Side-chain swaps in an antibody Fv against a TfoX/Sxy family protein

The surface covered by this antibody Fv was a largely helical patch of a TfoX/Sxy family protein from Chitinophagaceae, where acidic side chains lay among nonpolar ones beside an exposed loop. All structures and binding effects described here were computed, and none was measured.

Target sequence: MAFDEKMADRVRELIAPASANVEEKKIFGGLCFMVDDKMCVGVKADHIMLRIDPALTEGALEEEGCKPMVHGGKTMPGFVFVDNSALRTKKQLEHWVERALAYNKLASPSKKKTAAAPKKKAAAKKK

Starting Fv sequence: VH: QVQLVQSGAEVKKPGASVKVSCKASGYTSTHGLINWMRQAPGQGLEWMGWIFTGTGKTTYADKFQGRVTFTLDTSISTAYMELSRLRSDDTAVYYCARDDLTTVAVTSPKWGQGTLVTVSS VL: DVVMTQSPLSLPVTLGQPASISCRSSQSLDNGYGVDLLHWYLQKPGQSPQLLIYLAKHRAWGVPDRFSGSGSGTDFTLKISRVEAEDVGVYYCMQALYRPKTFGQGTKLEIK

In silico complex, binder last:
């Protein structure tokens, strides 16, 4: 399974300064950035997946290159895919990654995380 | 500072139209939803719909479909709500509120100050 | 339309005492991943509504920590640990998952 490594580097540069607790996991056929033990951004071969504010998803879907996540025939508020073609510039990528980071601060797990989750600081420091 | 400033109170007769303005300031992004709500005197709040500031695409609550029109003038950062064929039960305070799609709403939730529209014979 | 039912509709409270407001939705407000699209607003006398609680449990910017939100699915609660004079007004819950977005009837909080 492959993901766009250059896009992953671009996303890593944006995420690393936002949190000291970033972990990268190879799951679901891509590279997933876990921020504060929560899925934040997933990098695939030709698009990225983002967790954004569920109440603002309808508006996000009006933007160029943004598509809904559909599960069992239903749109999933809070999850979007954005084509790499809409992420060519730094500003375009910042636009989406910053929204995912903003929501990540609210996206608390339902379970307590009192035991420290492993940190993968080496992966978060790639520039 | 983020602010939404609405136009002043209006008095209208049944059958007329009203156009309420909502001027946004302090926002750095064109990616937002301007929601419109109303509140009849002594009553609760009612959502009328929204307009996406990026494209001008609108969503209207079914109750208002065919009578309400949302528009934008992006050159002056202003949204408009026009309600036609006014009835006495359209008497209410009308509010705009912006959801900033570049953050989460919890960080900068702003409603306009409200616009009283009175419809009387 | 999703019906939002608040209880009580009138809530007289002695200063310094706790207050609790219930909001029930006719449909689950869970987005399928444990996030409930339910907000709480306060409308102080003569003012526009202001956001208190976002996504059921997150205090908005500048909201004192004596306010808290809880609940999930169809049942939600707003709590004030110690009521102050500035807390007077009408409290609304609102669901943001379904169109049209709908509000509860409001709960008027007053000081005894």
């Amino acid at each position: 399974m492959a993901f766009d490594e250059k896009m992953a580097d671009r996303v890593r540069e944006l995420i690393a300064p936002a949190s000291a607790n970033v972990e990268e996991k190879k799951i679901f056929g891509g590279l997933c950035f876990m921020v504060d033990d929560k899925m934040c951004v997933g990098v695939k071969a030709d698009h990225i997946m983002l967790r954004i504010d569920p109440a603002l998803t309808e508006g996000a879907l009006e933007e160029e290159g943004c598509k809904p996540m559909v599960h069992g025939g239903k749109t999933m508020p809070g999850f979007v895919f954005v084509d790499n073609s809409a992420l060519r510039t730094k500003k375009q990528l910042e636009h989406w990654v910053e929204r995912a980071l903003a929501y990540n601060k609210l996206a608390s797990p339902s379970k307590k995380k009192t035991a420290a989750a492993p940190k993968k600081k080496a992966a978060a420091k790639k520039k | 500072q983020v602010q939404l400033v609405q136009s002043g109170a209006e008095v209208k007769k049944p059958g007329a139209s009203v156009k309420v303005s909502c001027k946004a300031s302090g926002y750095t992004s064109t990616h937002g939803l301007i929601n419109w709500m109303r509140q009849a005197p002594g009553q609760g709040l009612e959502w009328m719909g929204w307009i996406f500031t990026g494209t001008g695409k609108t969503t209207y609550a079914d109750k208002f479909q065919g009578r309400v029109t949302f528009t934008l003038d992006t050159s002056i950062s202003t949204a408009y709500m026009e309600l036609s064929r006014l009835r006495s039960d359209d008497t209410a305070v009308y509010y705009c509120a912006r959801d900033d799609l570049t953050t989460v709403a919890v960080t900068s939730p702003k409603w306009g100050q409200g616009t009283l529209v009175t419809v009387s014979s | 339309d999703v019906v939002m039912t608040q209880s009580p509709l009138s809530l007289p409270v002695t200063l310094g005492q706790p207050a609790s407001i219930s909001c029930r939705s006719s449909q689950s407000l869970d987005n399928g991943y444990g996030v409930d699209l339910l907000h709480w607003y306060l409308q102080k006398p003569g003012q526009s509504p202001q956001l208190l609680i976002y996504l059921a449990k997150h205090r908005a910017w500048g909201v004192p920590d004596r306010f808290s939100g809880s609940g999930s699915g169809t049942d939600f609660t707003l709590k004030i640990s110690r009521v102050e004079a500035e807390d007077v007004g009408v409290y609304y819950c609102m669901q943001a998952l379904y169109r049209p977005k709908t509000f509860g009837q409001g709960t008027k909080l007053e000081i005894k």

Binder residues are marked HC for the heavy chain or LC for the light chain, and are numbered sequentially along each chain, without an antibody numbering scheme.

In the starting model, the heavy chain covered target Leu56, Gly59, Glu62, Glu63 and His95, and its third complementarity-determining loop (CDR-H3) reached target Leu106. The light chain lay over target Asp53 to Ala55, formed a salt bridge with target Glu58, and met target Met76, Pro77 and Phe79. Each design was made from the best one so far, called the parent sequence.

Design 1. In terms of binding the target, HC S29F/A105P was predicted to make the Fv far inferior to the parent sequence. HC Ser29 in CDR-H1 had made no lasting contact, and HC Ala105 in CDR-H3 had only grazed target Asp53 and Leu56. The variant could not be placed reliably on the target, and the old contacts did not explain why. Proline restricts the backbone and may have bent CDR-H3, or the bulky phenylalanine may have disturbed CDR-H1.

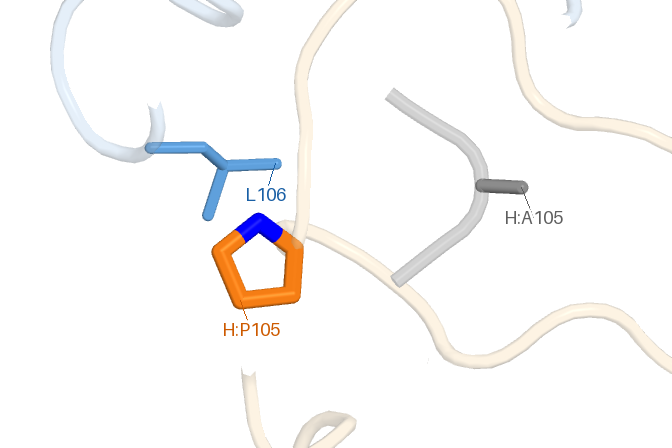
HC A105P near target Leu106, with the old side chain in gray, the new one in orange and the target in blue. Throughout, dashed lines are the polar contacts of just the one model drawn; the text counts only contacts that most of the models share.

Design 2. The LC N31P/Y33F/Y54F variant was expected to bind far less tightly than the parent sequence. In CDR-L1, LC Asn31 had hydrogen-bonded to the backbone of target Pro77, and LC Tyr33 had rested on target Met76 and Phe79. Framework residue LC Tyr54 had hydrogen-bonded to target Asp53. No dependable complex emerged, plausibly because the swaps removed the polar groups behind those hydrogen bonds, although proline could also have reshaped the loop.

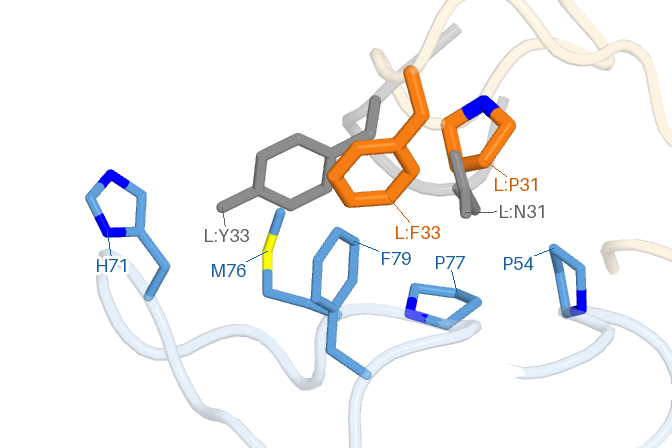
LC Y33F and N31P with target Pro54, His71, Met76, Pro77 and Phe79.

Design 3. Against the parent sequence, HC D99L/LC Y33I was predicted to leave a much poorer binder. HC Asp99 in CDR-H3 had lain against target Leu56, and LC Tyr33 against target Met76 and Phe79. Leucine and isoleucine might seem natural partners for such nonpolar residues, yet the bound arrangement became uncertain. Matching a greasy surface may not be enough if the new side chain has an unsuitable shape or unsettles its own loop.

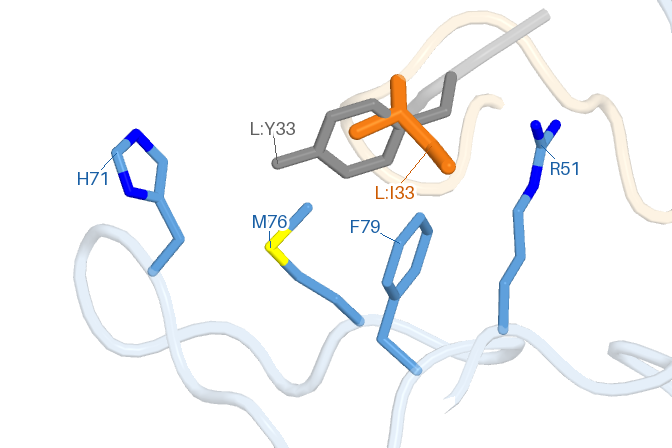
LC Y33I with target Arg51, His71, Met76 and Phe79.

Design 4. For LC Y33E/L97F, the computed strength of binding grew. LC Glu33 gave up the tyrosine's contact with target Met76, kept the one with Phe79 and formed a salt bridge with target Arg51. In CDR-L3, LC Phe97 settled against target Pro77, which leucine had only brushed. LC Leu37 also reached target Pro77 and LC Leu55 reached target Pro54, while LC His58 lost its hydrogen bond to the backbone of target Leu106. Either the charge pair or the favorable fit of an aromatic ring on proline could have helped. This design became the parent sequence.

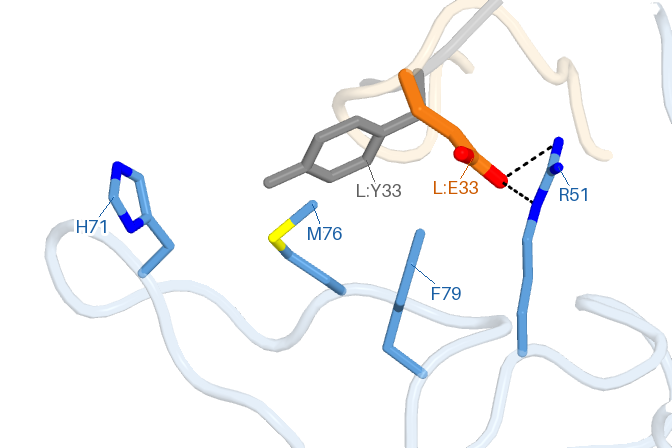
LC Y33E with target Arg51, His71, Met76 and Phe79.

Design 5. The modelled consequence of HC H31Y/T102S was strengthened binding. In the parent sequence, HC His31 of CDR-H1 had touched only target Glu63, whereas tyrosine spanned target Glu63 and His95. HC Thr102 in CDR-H3 had skimmed target His95 and Arg99, and serine made no persistent contact. LC Tyr54 lost its hold on target Asp53 and Ala55. The longer aromatic side chain was a plausible source of the gain, but it was not tested alone. Both swaps were carried forward.

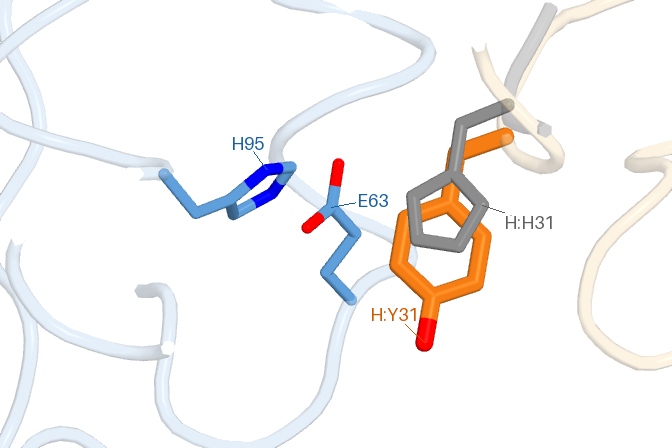
HC H31Y with target Glu63 and His95.

Design 6. HC V106N/T107Q put the Fv on par with the parent sequence in predicted binding. In CDR-H3, HC Val106 had leaned on target Leu106, and HC Thr107 had just reached target Leu56. Neither new amide engaged the target consistently, which suggested that the old contacts contributed little. The swaps were not kept.

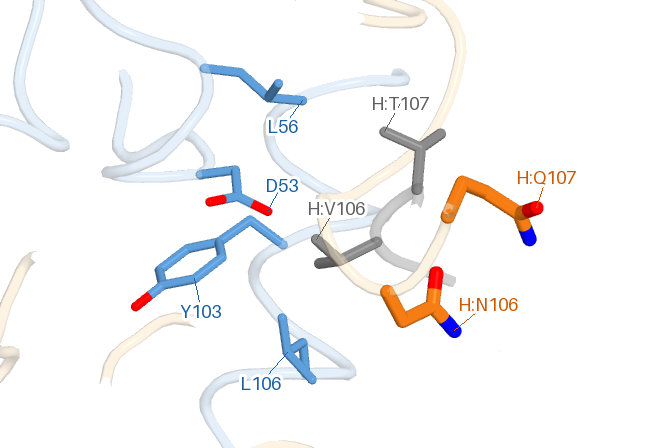
HC V106N and T107Q with target Asp53, Leu56, Tyr103 and Leu106.

Design 7. The HC K57R/LC F97W/LC R99N variant was computed to bind much less tightly than the parent sequence. HC Lys57 in CDR-H2 had formed a salt bridge with target Glu62, and LC Arg99 in CDR-L3 another with target Glu58. LC Phe97 had covered target Lys74 and Pro77. The variant had no trustworthy placement. Losing a positive charge beside target Glu58 was a likely cost, though the larger tryptophan or the reshaped charge at HC position 57 might also have fitted badly.

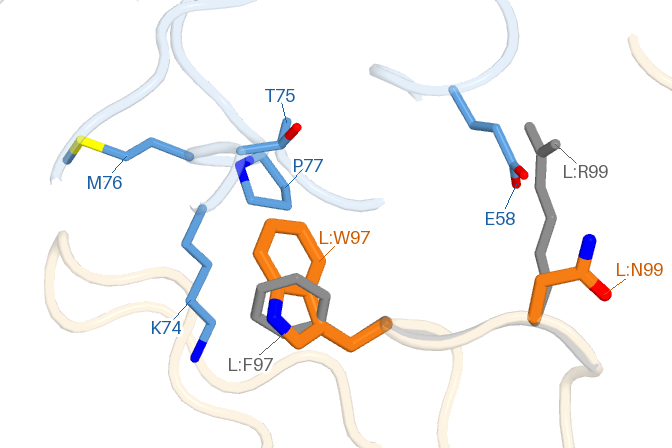
LC F97W and R99N with target Glu58, Lys74, Thr75, Met76 and Pro77.

Design 8. Compared with the parent sequence, HC G32A/V106F was predicted to give a poorer binder. HC position 32 in CDR-H1 made no regular target contact as glycine or alanine, and HC Phe106 met target Leu106 as valine had. LC Tyr54 regained target Asp53 and Ala55, but HC Trp50 lost its hydrogen bond to target Glu58. The larger ring may have shifted the Fv on the target without finding a new partner of its own. The parent sequence stood.

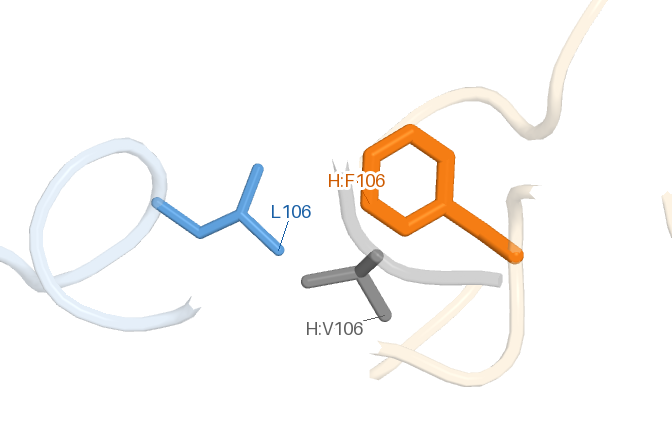
HC V106F with target Leu106.

Design 9. For HC K57Y/LC N31M/LC K57H, the expected strength of binding shrank sharply. Tyrosine lacked the charge with which HC Lys57 had paired with target Glu62. Methionine likewise could not reproduce the hydrogen bond from LC Asn31 to the backbone of target Pro77. LC Lys57 in CDR-L2 had made only a glancing contact with target Ser108. With no credible model of the complex, the missing polar interactions remained a likely but unproven explanation.

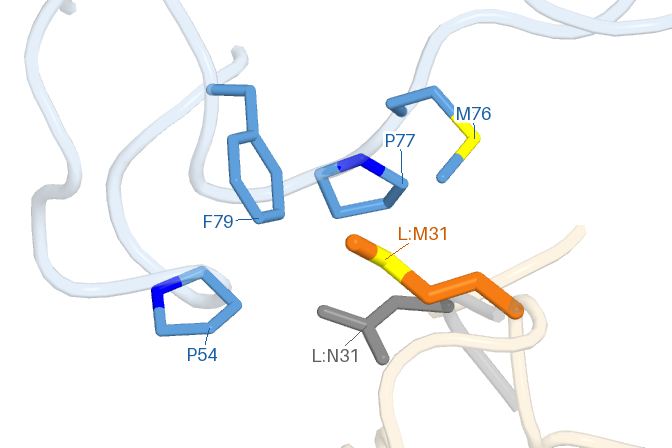
LC N31M with target Pro54, Met76, Pro77 and Phe79.

Design 10. The predicted consequence of LC V35I/L37V was greatly weakened binding. Both CDR-L1 residues had sat against target Pro54, and LC Leu37 had also touched target Pro77. The swaps kept the nonpolar character, lengthening one side chain and shortening the other, yet the Fv no longer docked convincingly. The fit around these rigid prolines appeared to depend on exact shape.

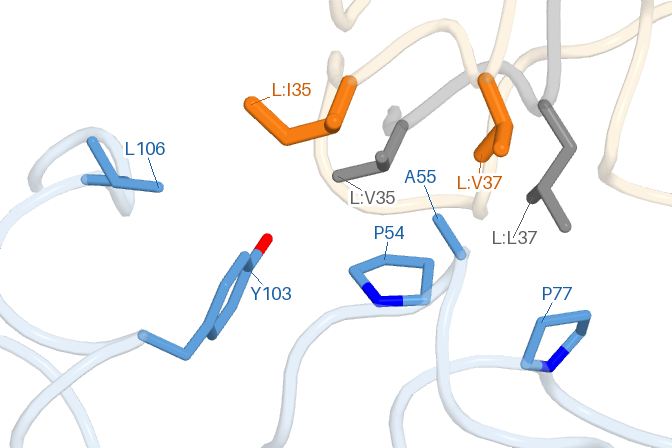
LC L37V and V35I with target Pro54, Ala55, Pro77, Tyr103 and Leu106.

Design 11. In modelled binding, HC V106N/LC E33F left the Fv level with the parent sequence. HC Asn106 again gave up target Leu106. LC Phe33 lay on target Met76 and Phe79, as glutamate did in the current parent model, where the salt bridge to target Arg51 was no longer seen. A negative charge at LC position 33 therefore seemed dispensable. Neither swap was adopted.

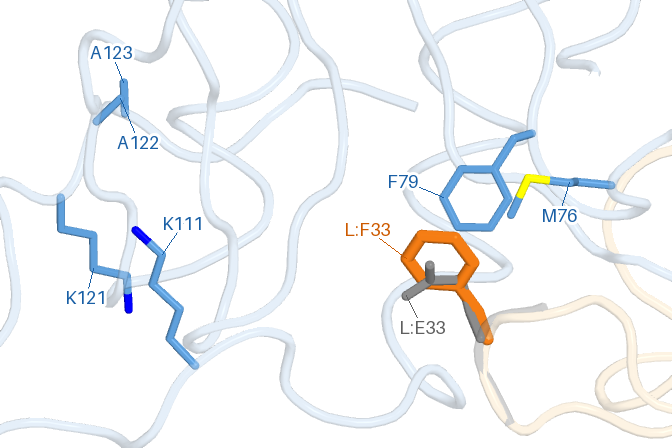
LC E33F with target residues including Met76, Phe79 and Lys111.

Design 12. The HC D99M/LC Y54M/LC H58M variant was predicted to bind less tightly than the parent sequence. HC Met99 kept the contact with target Leu56. LC Met54 grazed target Ala55, where tyrosine had grazed Asp53 and Leu106, and LC Met58 in CDR-L2 met target Leu106 more fully than histidine had. LC Arg99 added packing against target Glu58, but HC Leu33 lost that residue, and HC Trp50 lost both its hydrogen bond to it and its contact with target Glu62. These heavy-chain losses may have outweighed the added packing.

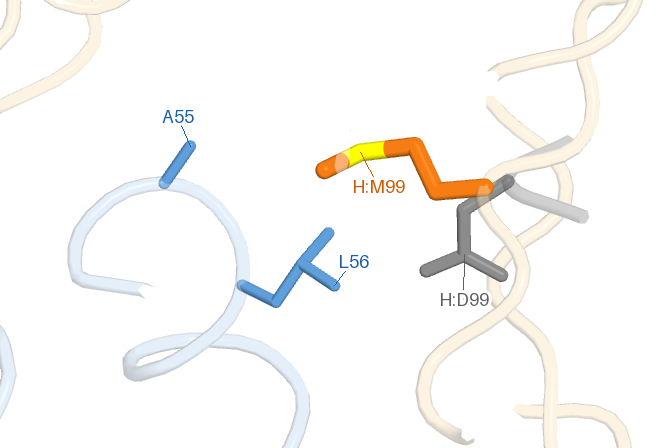
HC D99M with target Ala55 and Leu56.

Design 13. Against the parent sequence, HC L33I/LC K101S was expected to leave a far poorer binder. HC Leu33 in CDR-H1 had fitted over target Glu58 and Gly59, and LC Lys101 in CDR-L3 had formed a salt bridge with the same glutamate. The variant's position on the target was unresolved. Serine removed a complementary charge, and isoleucine, which branches nearer the backbone, may have fitted less well over the glycine.

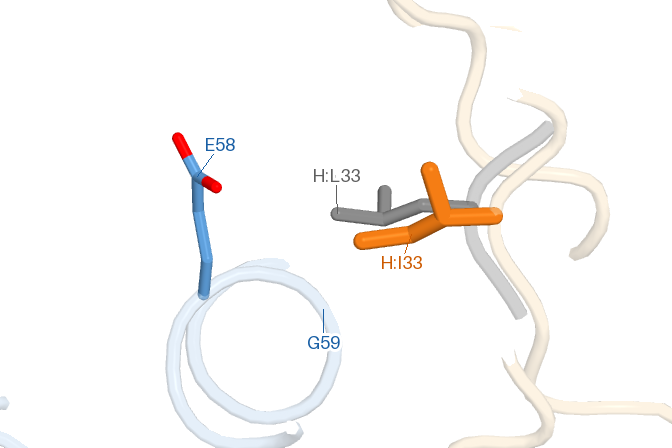
HC L33I with target Glu58 and Gly59.

Design 14. For HC G32A/HC T103P/LC A96L, the predicted strength of binding grew. LC Leu96 in CDR-L3 reached target Ala55, whereas the shorter alanine had found no lasting partner. Neither heavy-chain position engaged the target before or after. LC Tyr54 recovered its hydrogen bond to target Asp53 and its packing on Asp53 and Ala55, while HC Asp99 and Val106 let go of target Leu56 and Leu106, respectively. Leucine may have filled a gap and proline may have stiffened CDR-H3, but their effects were not separated. All three swaps were kept.

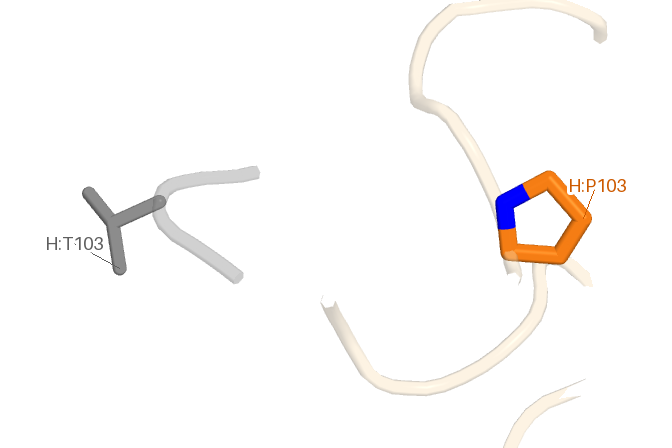
HC T103P, with no target residue near enough to be drawn.

Design 15. The computed consequence of HC L33K/LC E33F was severely weakened binding. HC Leu33 had covered target Glu58 and Gly59, and LC Glu33 had touched target Phe79; the new contacts could not be established. Since LC E33F had been tolerated in design 11, lysine was the likelier cause. Even near a glutamate, a charge can be costly to bury in a close-packed site.

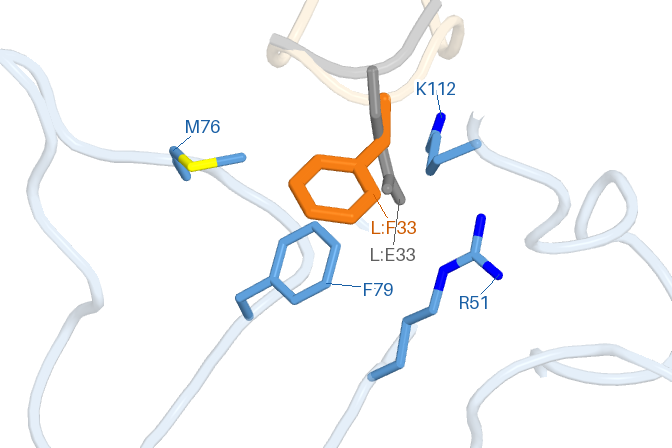
LC E33F with target Arg51, Met76, Phe79 and Lys112.

Design 14 was the best overall and was predicted to bind far better than the starting Fv, with a confidently modelled interface. It carried HC H31Y/G32A/T102S/T103P and LC Y33E/A96L/L97F.

Final Fv sequence: VH: QVQLVQSGAEVKKPGASVKVSCKASGYTSTYALINWMRQAPGQGLEWMGWIFTGTGKTTYADKFQGRVTFTLDTSISTAYMELSRLRSDDTAVYYCARDDLSPVAVTSPKWGQGTLVTVSS VL: DVVMTQSPLSLPVTLGQPASISCRSSQSLDNGEGVDLLHWYLQKPGQSPQLLIYLAKHRAWGVPDRFSGSGSGTDFTLKISRVEAEDVGVYYCMQLFYRPKTFGQGTKLEIK

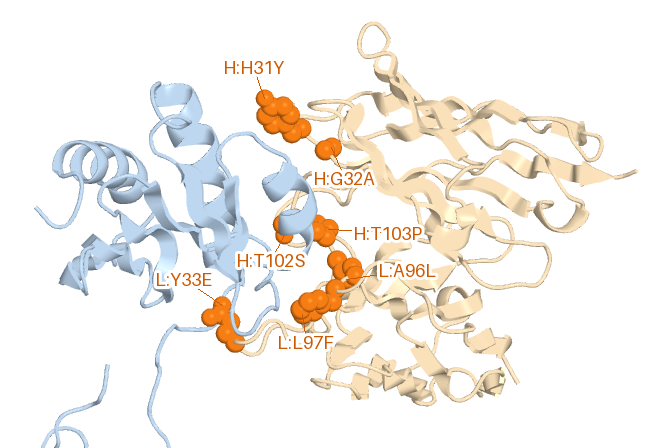
The whole final complex, with the target in pale blue, the binder in pale orange and the side chains that differ from the start as orange spheres.

For this target, the predictions favored positive charges and hydrogen-bond donors facing the acidic residues. LC Arg99, LC Lys101 and HC Trp50 surrounded target Glu58, HC Lys57 paired with target Glu62, and LC Tyr54 bonded to target Asp53. They also favored aromatic rings at HC position 31, over target Glu63 and His95, and at LC position 97, over target Lys74 and Pro77, with LC Asn31 holding the backbone of that proline. Closely fitting aliphatic side chains completed the interface: HC Leu33 on target Gly59, LC Val35 and Leu37 on target Pro54, and LC Leu96 on target Ala55.

LC position 33 accepted glutamate or phenylalanine, and HC position 106 accepted asparagine. The predictions disfavored designs that removed the charged partners of the target glutamates, replaced LC Asn31 or HC Leu33, reshaped the packing around target Pro54, or put proline at HC position 105. Because every design combined swaps, these preferences were firmer for the combinations than for any single residue.